# Side-chain requirements of a minibinder against a Bacteroidota ferredoxin

The target is a ferredoxin from Bacteroidota, possibly a single domain of it: MAKPNPQLISAIERTVLKLQTGAPYEWGHMGACNCGNLAQELTKLTKGEIHQYAMQRHGDWNEQLIDYCPTSGYPMDLMISKMIDAGLSIDDLAHLERLSDQTILRQIPKERRDKMNQNSREDVILYMQTWANLLREKWIENQEISDALRVEKKLNQPALV

The starting design is a minibinder of 91 residues: SESEEEREARRAYRLFLRLLRRVRREHPGYSREEAILMAYGRLLVRLGFTPMEIHIGLFDLRQRIRRRIVRIDPAFLRELSREFFGGFAAQ

Predicted structure:
């Protein structure tokens, strides 16, 4: 499961809101599936930025597939790269498409998770909201630990008076 | 004893090897890595993966090949795109 961070948490929550308010959802369709909807929230490019990406001549651009998302028009390789840059592993992406991460599913009552279906908008919403909540809890916990360590470091500094 | 997941993985691997042999016959000019990429994409189709999952899988495998500093012909990448994604034009 991805490391908690504000960018990813926010993107998941925006994706949930879009799905709740009627954004196209169609599992098996590249721009309207689970990963596709999340990738669009993580990518957010202007036409000028898309053009700049296509004109890049360093790194691995010669080895990129020249395919574009049918919904957003973004380059598919860029969208996948943005998801990875946000802290998602390839395994996290595979789990997202199939609603299959057991750490997330354990937060959902057994009777409900046993009926999870990636073709159901409502089930995707539940899964993604559960995931965002779990990441947010872990992120807050990490901040509390970091704050405690910062306070301990400050108390161990030499006295200024 | 062997789990159902382990049996499924072995069946998938044997299917991959058959697909790889077919790709090599159909495209004797492909490099080793290009033949593997095409066969892997065909395997994912046969196993019922979605276009998004295939994009992610091919992206991951291409990044692994790139880390070994193995060149992939741009013409092959166009064939790969056409085979699995319809070769979408830029908008």
């Amino acid at each position: 499961m991805a490391k908690p961070n504000p960018q990813l948490i926010s993107a998941i929550e925006r994706t949930v809101l879009k799905l709740q308010t009627g954004a196209p959802y169609e599992w098996g369709h590249m721009g309207a599936c689970n990963c596709g909807n999340l990738a669009q929230e993580l990518t957010k490019l202007t036409k000028g930025e898309i053009h700049q990406y296509a004109m890049q001549r360093h790194g691995d651009w010669n080895e990129q597939l020249i395919d574009y998302c049918p919904t957003s028009g973004y380059p598919m390789d860029l969208m996948i790269s943005k998801m990875i840059d946000a802290g998602l592993s390839i395994d996290d992406l595979a789990h997202l498409e199939r609603l299959s991460d057991q750490t997330i599913l354990r937060q959902i009552p057994k009777e409900r998770r046993d009926k999870m279906n990636q073709n159901s908008r409502e089930d995707v919403i539940l899964y993604m909201q559960t995931w965002a909540n779990l990441l947010r809890e872990k992120w807050i916990e990490n901040q509390e630990i970091s704050d405690a360590l910062r306070v301990e470091k400050k108390l161990n500094q030499p006295a200024l008076v | 004893s062997e789990s159902e997941e382990e049996r499924e993985a072995r069946r998938a691997y044997r299917l991959f090897l058959r697909l790889l042999r077919r790709v090599r016959r159909e495209h004797p000019g492909y490099s080793r890595e290009e033949a593997i990429l095409m066969a892997y994409g065909r395997l994912l189709v046969r196993l019922g993966f979605t276009p998004m999952e295939i994009h992610i899988g091919l992206f991951d495998l291409r990044q692994r090949i790139r880390r070994r500093i193995v060149r992939i012909d741009p013409a092959f990448l166009r064939e790969l795109s056409r085979e699995f994604f319809g070769g979408f034009a830029a908008q």

In the starting complex, the binder's third helix lies across a largely nonpolar surface formed by target M30, C33, C35, M76, I80, I90 and L93. Target W27, E97 and R98 flank one end of this surface and D77 lies toward the other, while the binder's fourth helix meets the target loop carrying E63, L65 and D67. All structures and binding outcomes described here come from computational prediction, and none has been measured. Each design is made from, and compared with, the best one so far, called the template.

## The start of helix 3 and the binder's tail

The first design is M52E+R66K+F85K+A90E. In the template, M52 nestles among target M30, C33, C35, M76 and E97, while R66, F85 and A90 touch target E63, D67 and Y68, respectively. Introduced together, these changes give a predicted affinity that is severely compromised. No reliable complex emerges. A carboxylate placed among sulfur-containing side chains and beside target E97 is a plausible cause, although the other changes may contribute.

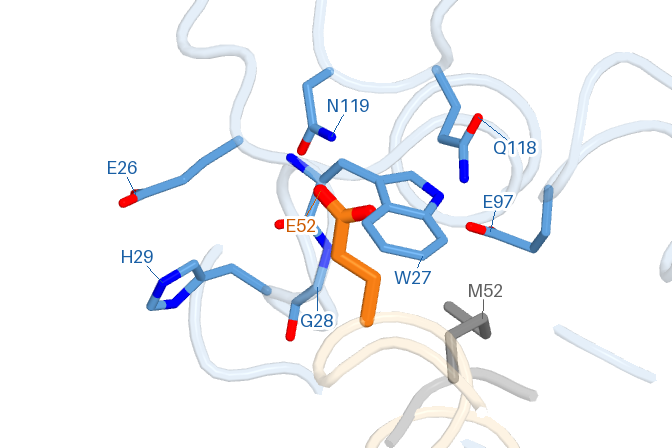
M52E superposed on the template's pose near target W27, G28, H29 and E97, with the old side chain gray, the new one orange and target residues blue. Dashes in these pictures mark polar contacts in a single prediction; the description keeps to bonds found in a majority of the models.

F88Y adds a hydroxyl to a ring in the binder's tail that only grazes target I66, D67 and Y68. This variant is predicted to be neutral for binding. The tyrosine finds no persistent partner, and binder R66 loses contact with target E63. The position appears too peripheral in this pose to matter, and the starting design remains the template.

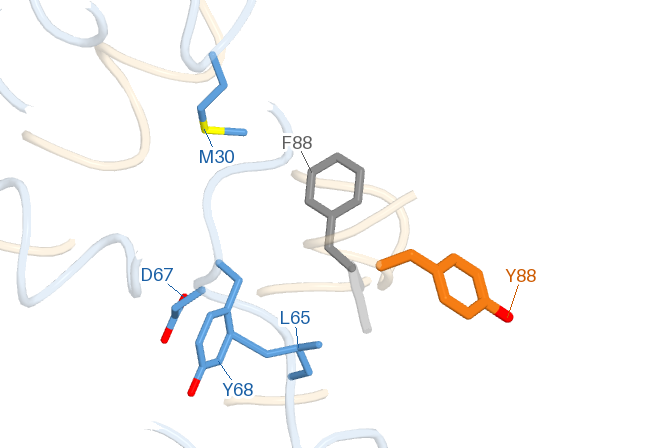
F88Y beside target M30, L65, D67 and Y68.

T50N alters the loop residue just before helix 3, where threonine rests on target W27 and G28. The computed verdict on binding is an improvement, and this design becomes the template. Asparagine still lies against target W27, but now hydrogen bonds to its backbone and to target E97. The pose shifts, bringing binder L37, M38 and V45 onto target P70, I66 and L65, while binder I56, R62 and R66 give up some packing. The amide, which reaches farther than threonine's hydroxyl, probably helps by bridging the polar groups at this edge.

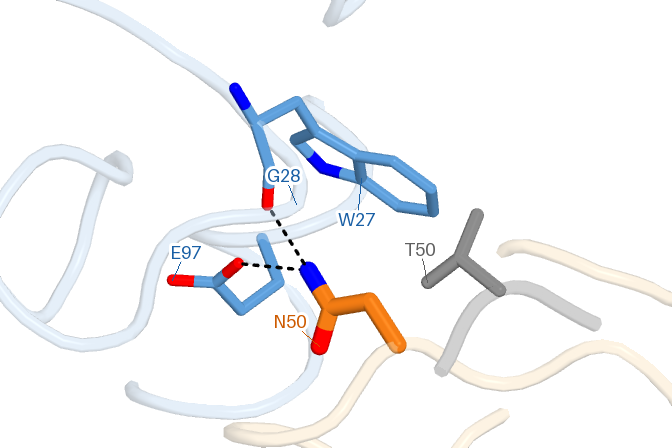
T50N with target W27, G28 and E97.

## The nonpolar surface and its margins

I56L exchanges isomers at a binder position that contacts target I90 and L93. The model returns essentially unaltered binding. Leucine keeps target L93 and trades I90 for I80, suggesting that either aliphatic shape suits this patch. The template retains isoleucine.

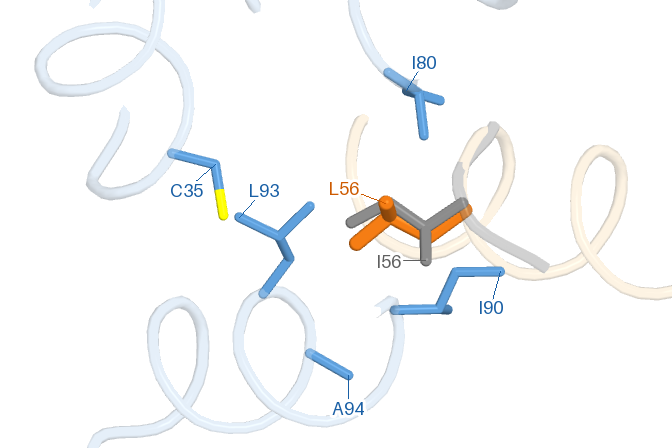
I56L among target C35, I80, I90, L93 and A94.

F84E replaces a helix 4 ring that brushes target A94. With this change, predicted affinity is conserved. The glutamate only skims target A94 and H95, and binder F85 settles against A94. Tolerance of so different a side chain implies that position 84 contributes little, and the change is not kept.

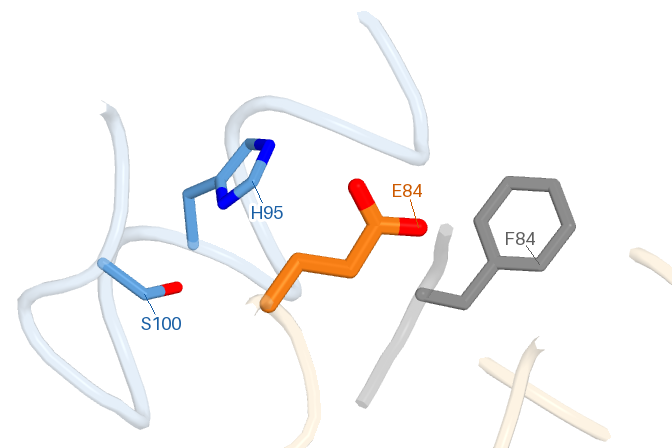
F84E near target H95 and S100, with the template superposed on the new pose.

The next design is M38N+P51I+H55F+R62Q. In the template, M38 contacts target I66, D67 and Y68, P51 contacts target M30 and W61, and H55 contacts target M30 and M76. Binder R62 forms a salt bridge with target D77 and hydrogen bonds to target Y68 and the P70 backbone. The combination is predicted to destabilize binding. In a shifted pose, I51 keeps the proline's partners, F55 adds target L65, and N38 moves to target N62. Q62, however, scarcely reaches target D77. Losing the arginine's polar network may outweigh the added packing, though no change is tested alone.

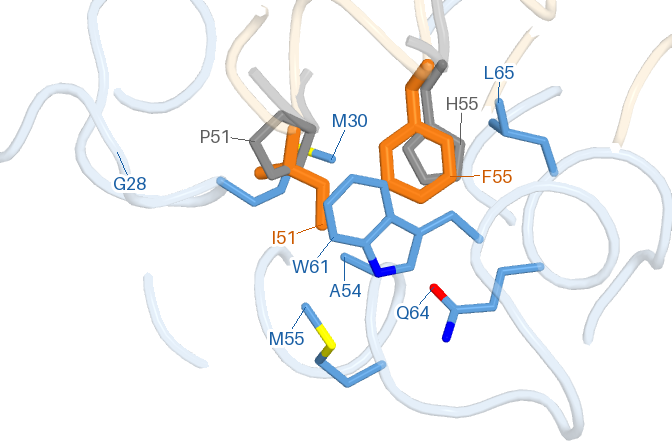
H55F and P51I with target G28, M30, W61, Q64 and L65.

E34R+L37G+N50T+H55N alters two helix 2 residues that lean on target P70, along with the bridging N50 and the histidine against target M30 and M76. The verdict is that predicted binding worsens. The pose shifts, R34 and G37 leave target P70, and T50 returns to target W27 and G28 without the hydrogen bonds. N55 bonds to target D67 but loses M30. Reversing the earlier gain at position 50 probably accounts for some of the decline, and reduced packing may add to it.

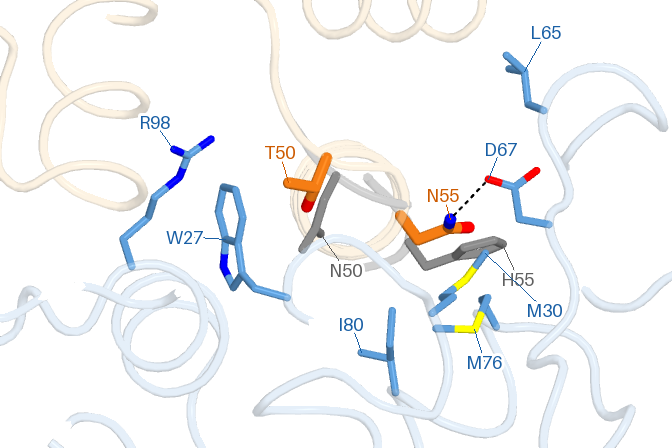
H55N and N50T with target W27, M30, L65, D67, M76 and I80.

M52R+H55M+G86Q+A90H combines two interface changes with two in the tail. In this template, M52 contacts target M30, C33, C35, M76, M79 and E97, and H55 shares M30 and M76, whereas G86 and A90 have no stable partners. The model reports greatly impaired binding. It cannot place the binder with confidence. Arginine could in principle pair with target E97, but burying its charge in the methionine's pocket is likely to be costly. The accompanying changes leave that explanation unproven.

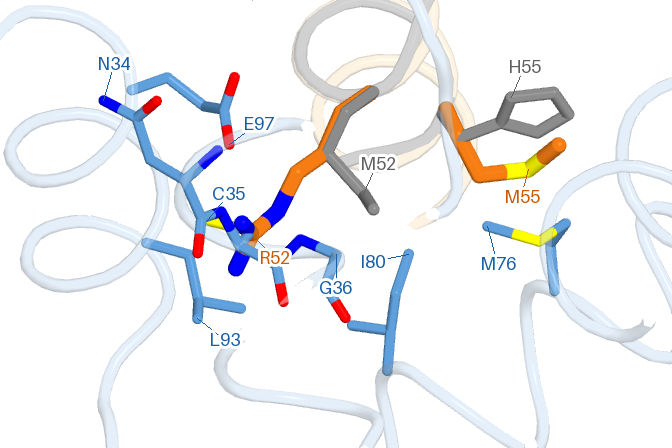
M52R and H55M superposed on the template's pose, near target N34, C35, M76, I80, L93 and E97.

F59M changes a helix 3 ring that spreads over target D77, I80, S81, I84 and I90. Introduced alone, it gives an affinity predicted to be sharply compromised. Methionine retains only target I80, and a new contact between binder E53 and target W27 evidently does not compensate. Hydrophobicity alone seems insufficient here, since a thin, flexible chain cannot cover the area that a flat ring does.

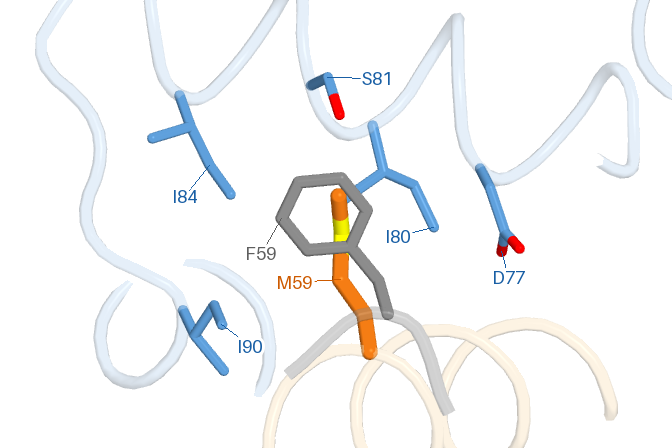
F59M against target D77, I80, S81, I84 and I90.

## Polar contacts and the middle of helix 3

N50R+R62I+E83G+G87S replaces both the asparagine linking target W27 and E97 and the arginine engaging target Y68, P70 and D77. Binder E83 and G87 lie only loosely near target H95. This variant is computed to be strongly destabilizing for binding. R50 preserves the backbone bond to target W27 and forms a salt bridge with E97, and S87 touches target R98, but I62 is nearly out of reach of target P70 and D77. As with glutamine, removing the charge at position 62 accompanies a decline. Glycine might also loosen helix 4, so the cause remains uncertain.

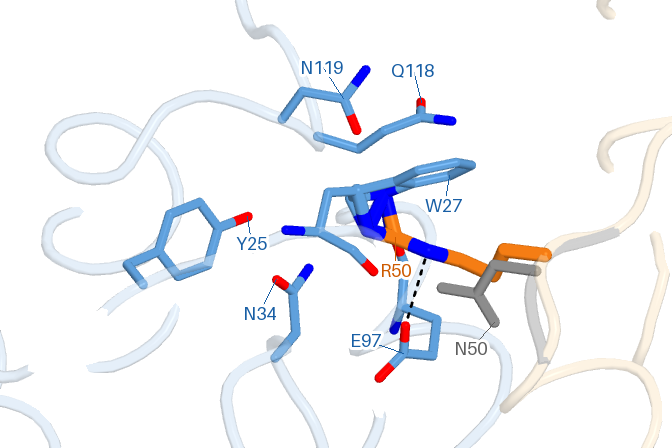
N50R with target Y25, W27, N34 and E97.

I54L moves the branch point of a side chain resting on target W61 and L65. Binding is predicted to worsen. Leucine keeps target L65 but loses W61, and binder V45 also parts from target L65. In contrast to position 56, this site seems sensitive to aliphatic shape, at least in the current pose.

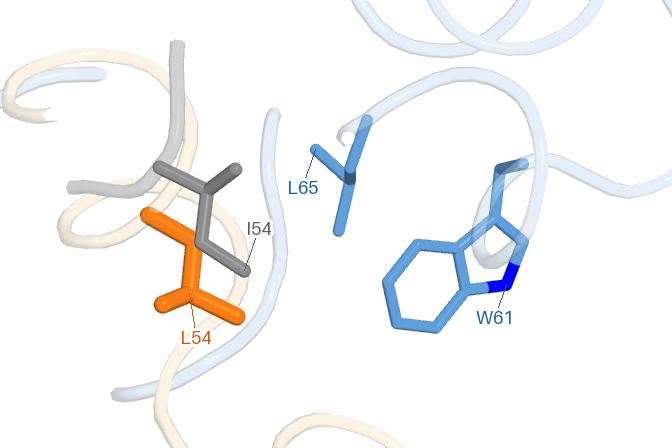
I54L beside target W61 and L65.

H55W enlarges the ring that contacts target M30 and M76. The model predicts improved binding, and the design becomes the template. Tryptophan keeps both partners, extends to target L65, D67 and I80, and hydrogen bonds to target D77. As the pose shifts, binder P51, I56 and F85 gain target G28, I80 and M30, while binder L37, M38 and V45 lose packing. The indole probably succeeds by pairing a broad nonpolar face with a hydrogen bond donor. Phenylalanine, asparagine and methionine each lack that combination, though they appear only alongside other changes.

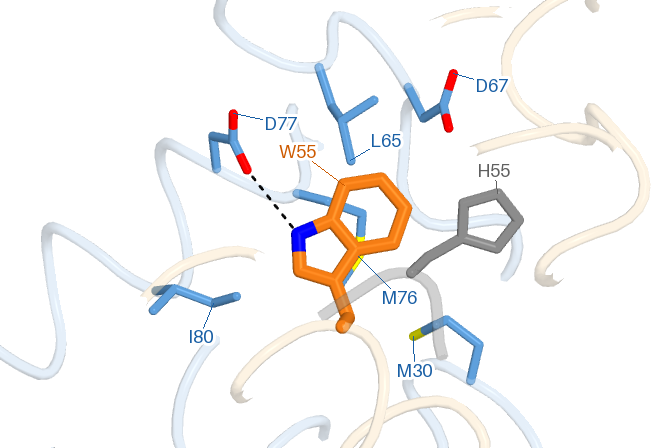
H55W among target M30, L65, D67, M76, D77 and I80, with the template superposed on the new pose.

N50I+M52K+R71K+P74V alters the hydrogen-bonding N50 and the neighboring M52, still seated among target M30, C33, C35, M76 and E97. Binder R71 grazes target E63, and P74 has no lasting contact. Together, the changes leave predicted affinity heavily compromised. The model finds no dependable arrangement of the chains. Isoleucine cannot make the amide's hydrogen bonds, and lysine again brings charge to position 52, so either or both could be responsible.

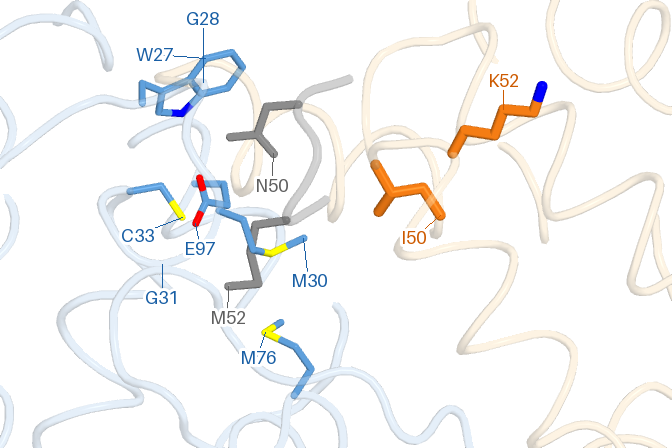
M52K and N50I superposed on the template's pose, near target W27, G28, M30, C33, M76 and E97.

## Outside helix 3

S81H replaces the helix 4 serine that hydrogen bonds to target D67. The change is predicted to be highly destabilizing for binding. The binder adopts a different pose, in which histidine has no consistent partner. A small hydroxyl probably fits this close approach to the target loop where an imidazole cannot.

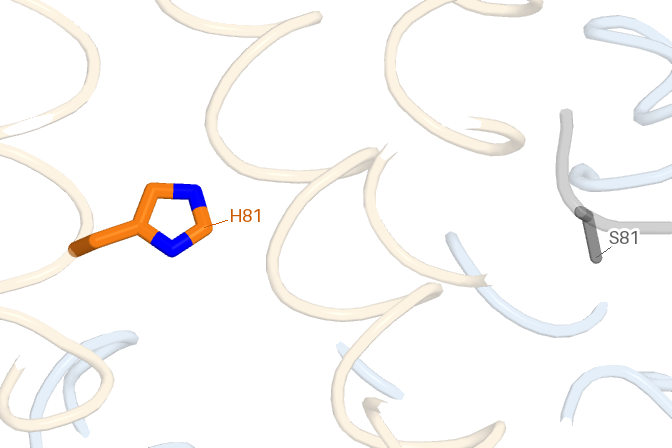
S81H with the template superposed on the new pose and no target residue near enough to draw.

R22E reverses a charge on helix 1, at a position with no persistent target contact. The computed verdict is that binding worsens. The glutamate also makes no steady contact, yet the pose shifts. Binder W55 loses target D67, I80 and its bond to D77, while binder M38, P51 and M52 gain some packing. The disturbance around W55 may underlie the decline, but the contacts do not explain how R22E causes it.

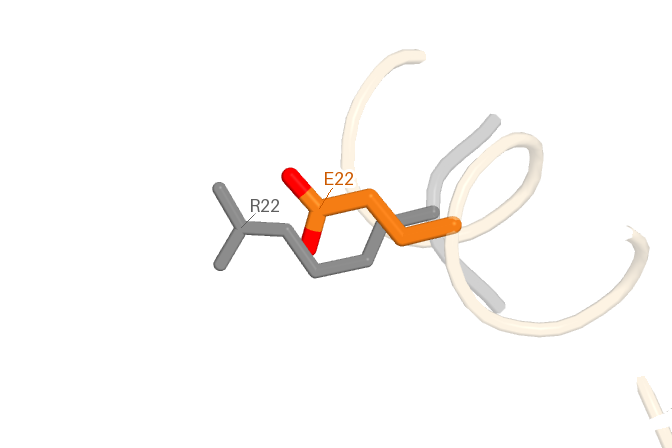
R22E with the template superposed on the new pose and no target residue within drawing range.

M38W+I56L+I69G+F88Y includes two changes already tried singly. In this template, M38 and I69 do not steadily touch the target, I56 contacts target I80, I90 and L93, and F88 contacts target M30, Y68 and P70. The model gives improved binding, and all four changes are retained. W38 and G69 remain without partners, L56 keeps the isoleucine's contacts, Y88 loses target Y68, and binder E53 gains packing against target R98. These small differences do not clearly explain the gain. I56L and F88Y were neutral in earlier templates, and no individual change can be credited.

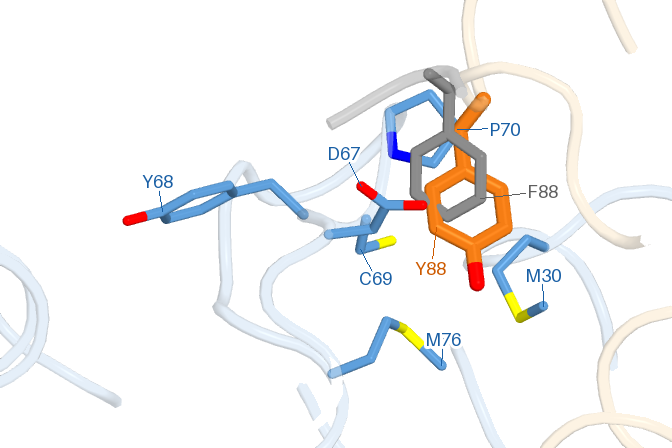
F88Y with target M30, D67, Y68, P70 and M76.

## What the target asks of a binder

This last design is the best overall and differs from the start by M38W+T50N+H55W+I56L+I69G+F88Y. Its interface is modelled with confidence, and its predicted binding is far better than that of the starting design.

Its sequence is: SESEEEREARRAYRLFLRLLRRVRREHPGYSREEAILWAYGRLLVRLGFNPMEIWLGLFDLRQRIRRRGVRIDPAFLRELSREFFGGYAAQ

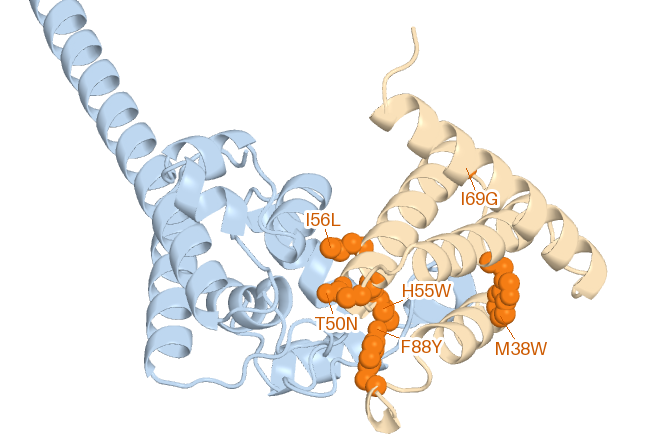
The whole final complex, with the target pale blue, the binder pale orange and side chains that differ from the start shown as orange spheres.

The predictions favor a nonpolar face on binder helix 3, with polar groups placed around it. Single changes support asparagine at position 50 to link the target's W27 backbone and E97, tryptophan at 55 to cover target M30, M76 and I80 while bonding to D77, and phenylalanine at 59 over target I80, I84 and I90. They also favor isoleucine at 54 and a small serine at 81 facing target D67, whereas position 56 accepts isoleucine or leucine.

Combined changes suggest, less firmly, keeping methionine at 52 against target C33, C35 and M76, and arginine at 62 opposite target D77. Salt bridges from binder E53 to target R98 and from binder R66 to target E63 complete the modelled rim, though neither is tested in isolation. The predictions argue against charge at 52, a slimmer side chain at 59, a neutral one at 62 and a bulky one at 81, and R22E cautions against assuming that positions away from the interface are free to vary.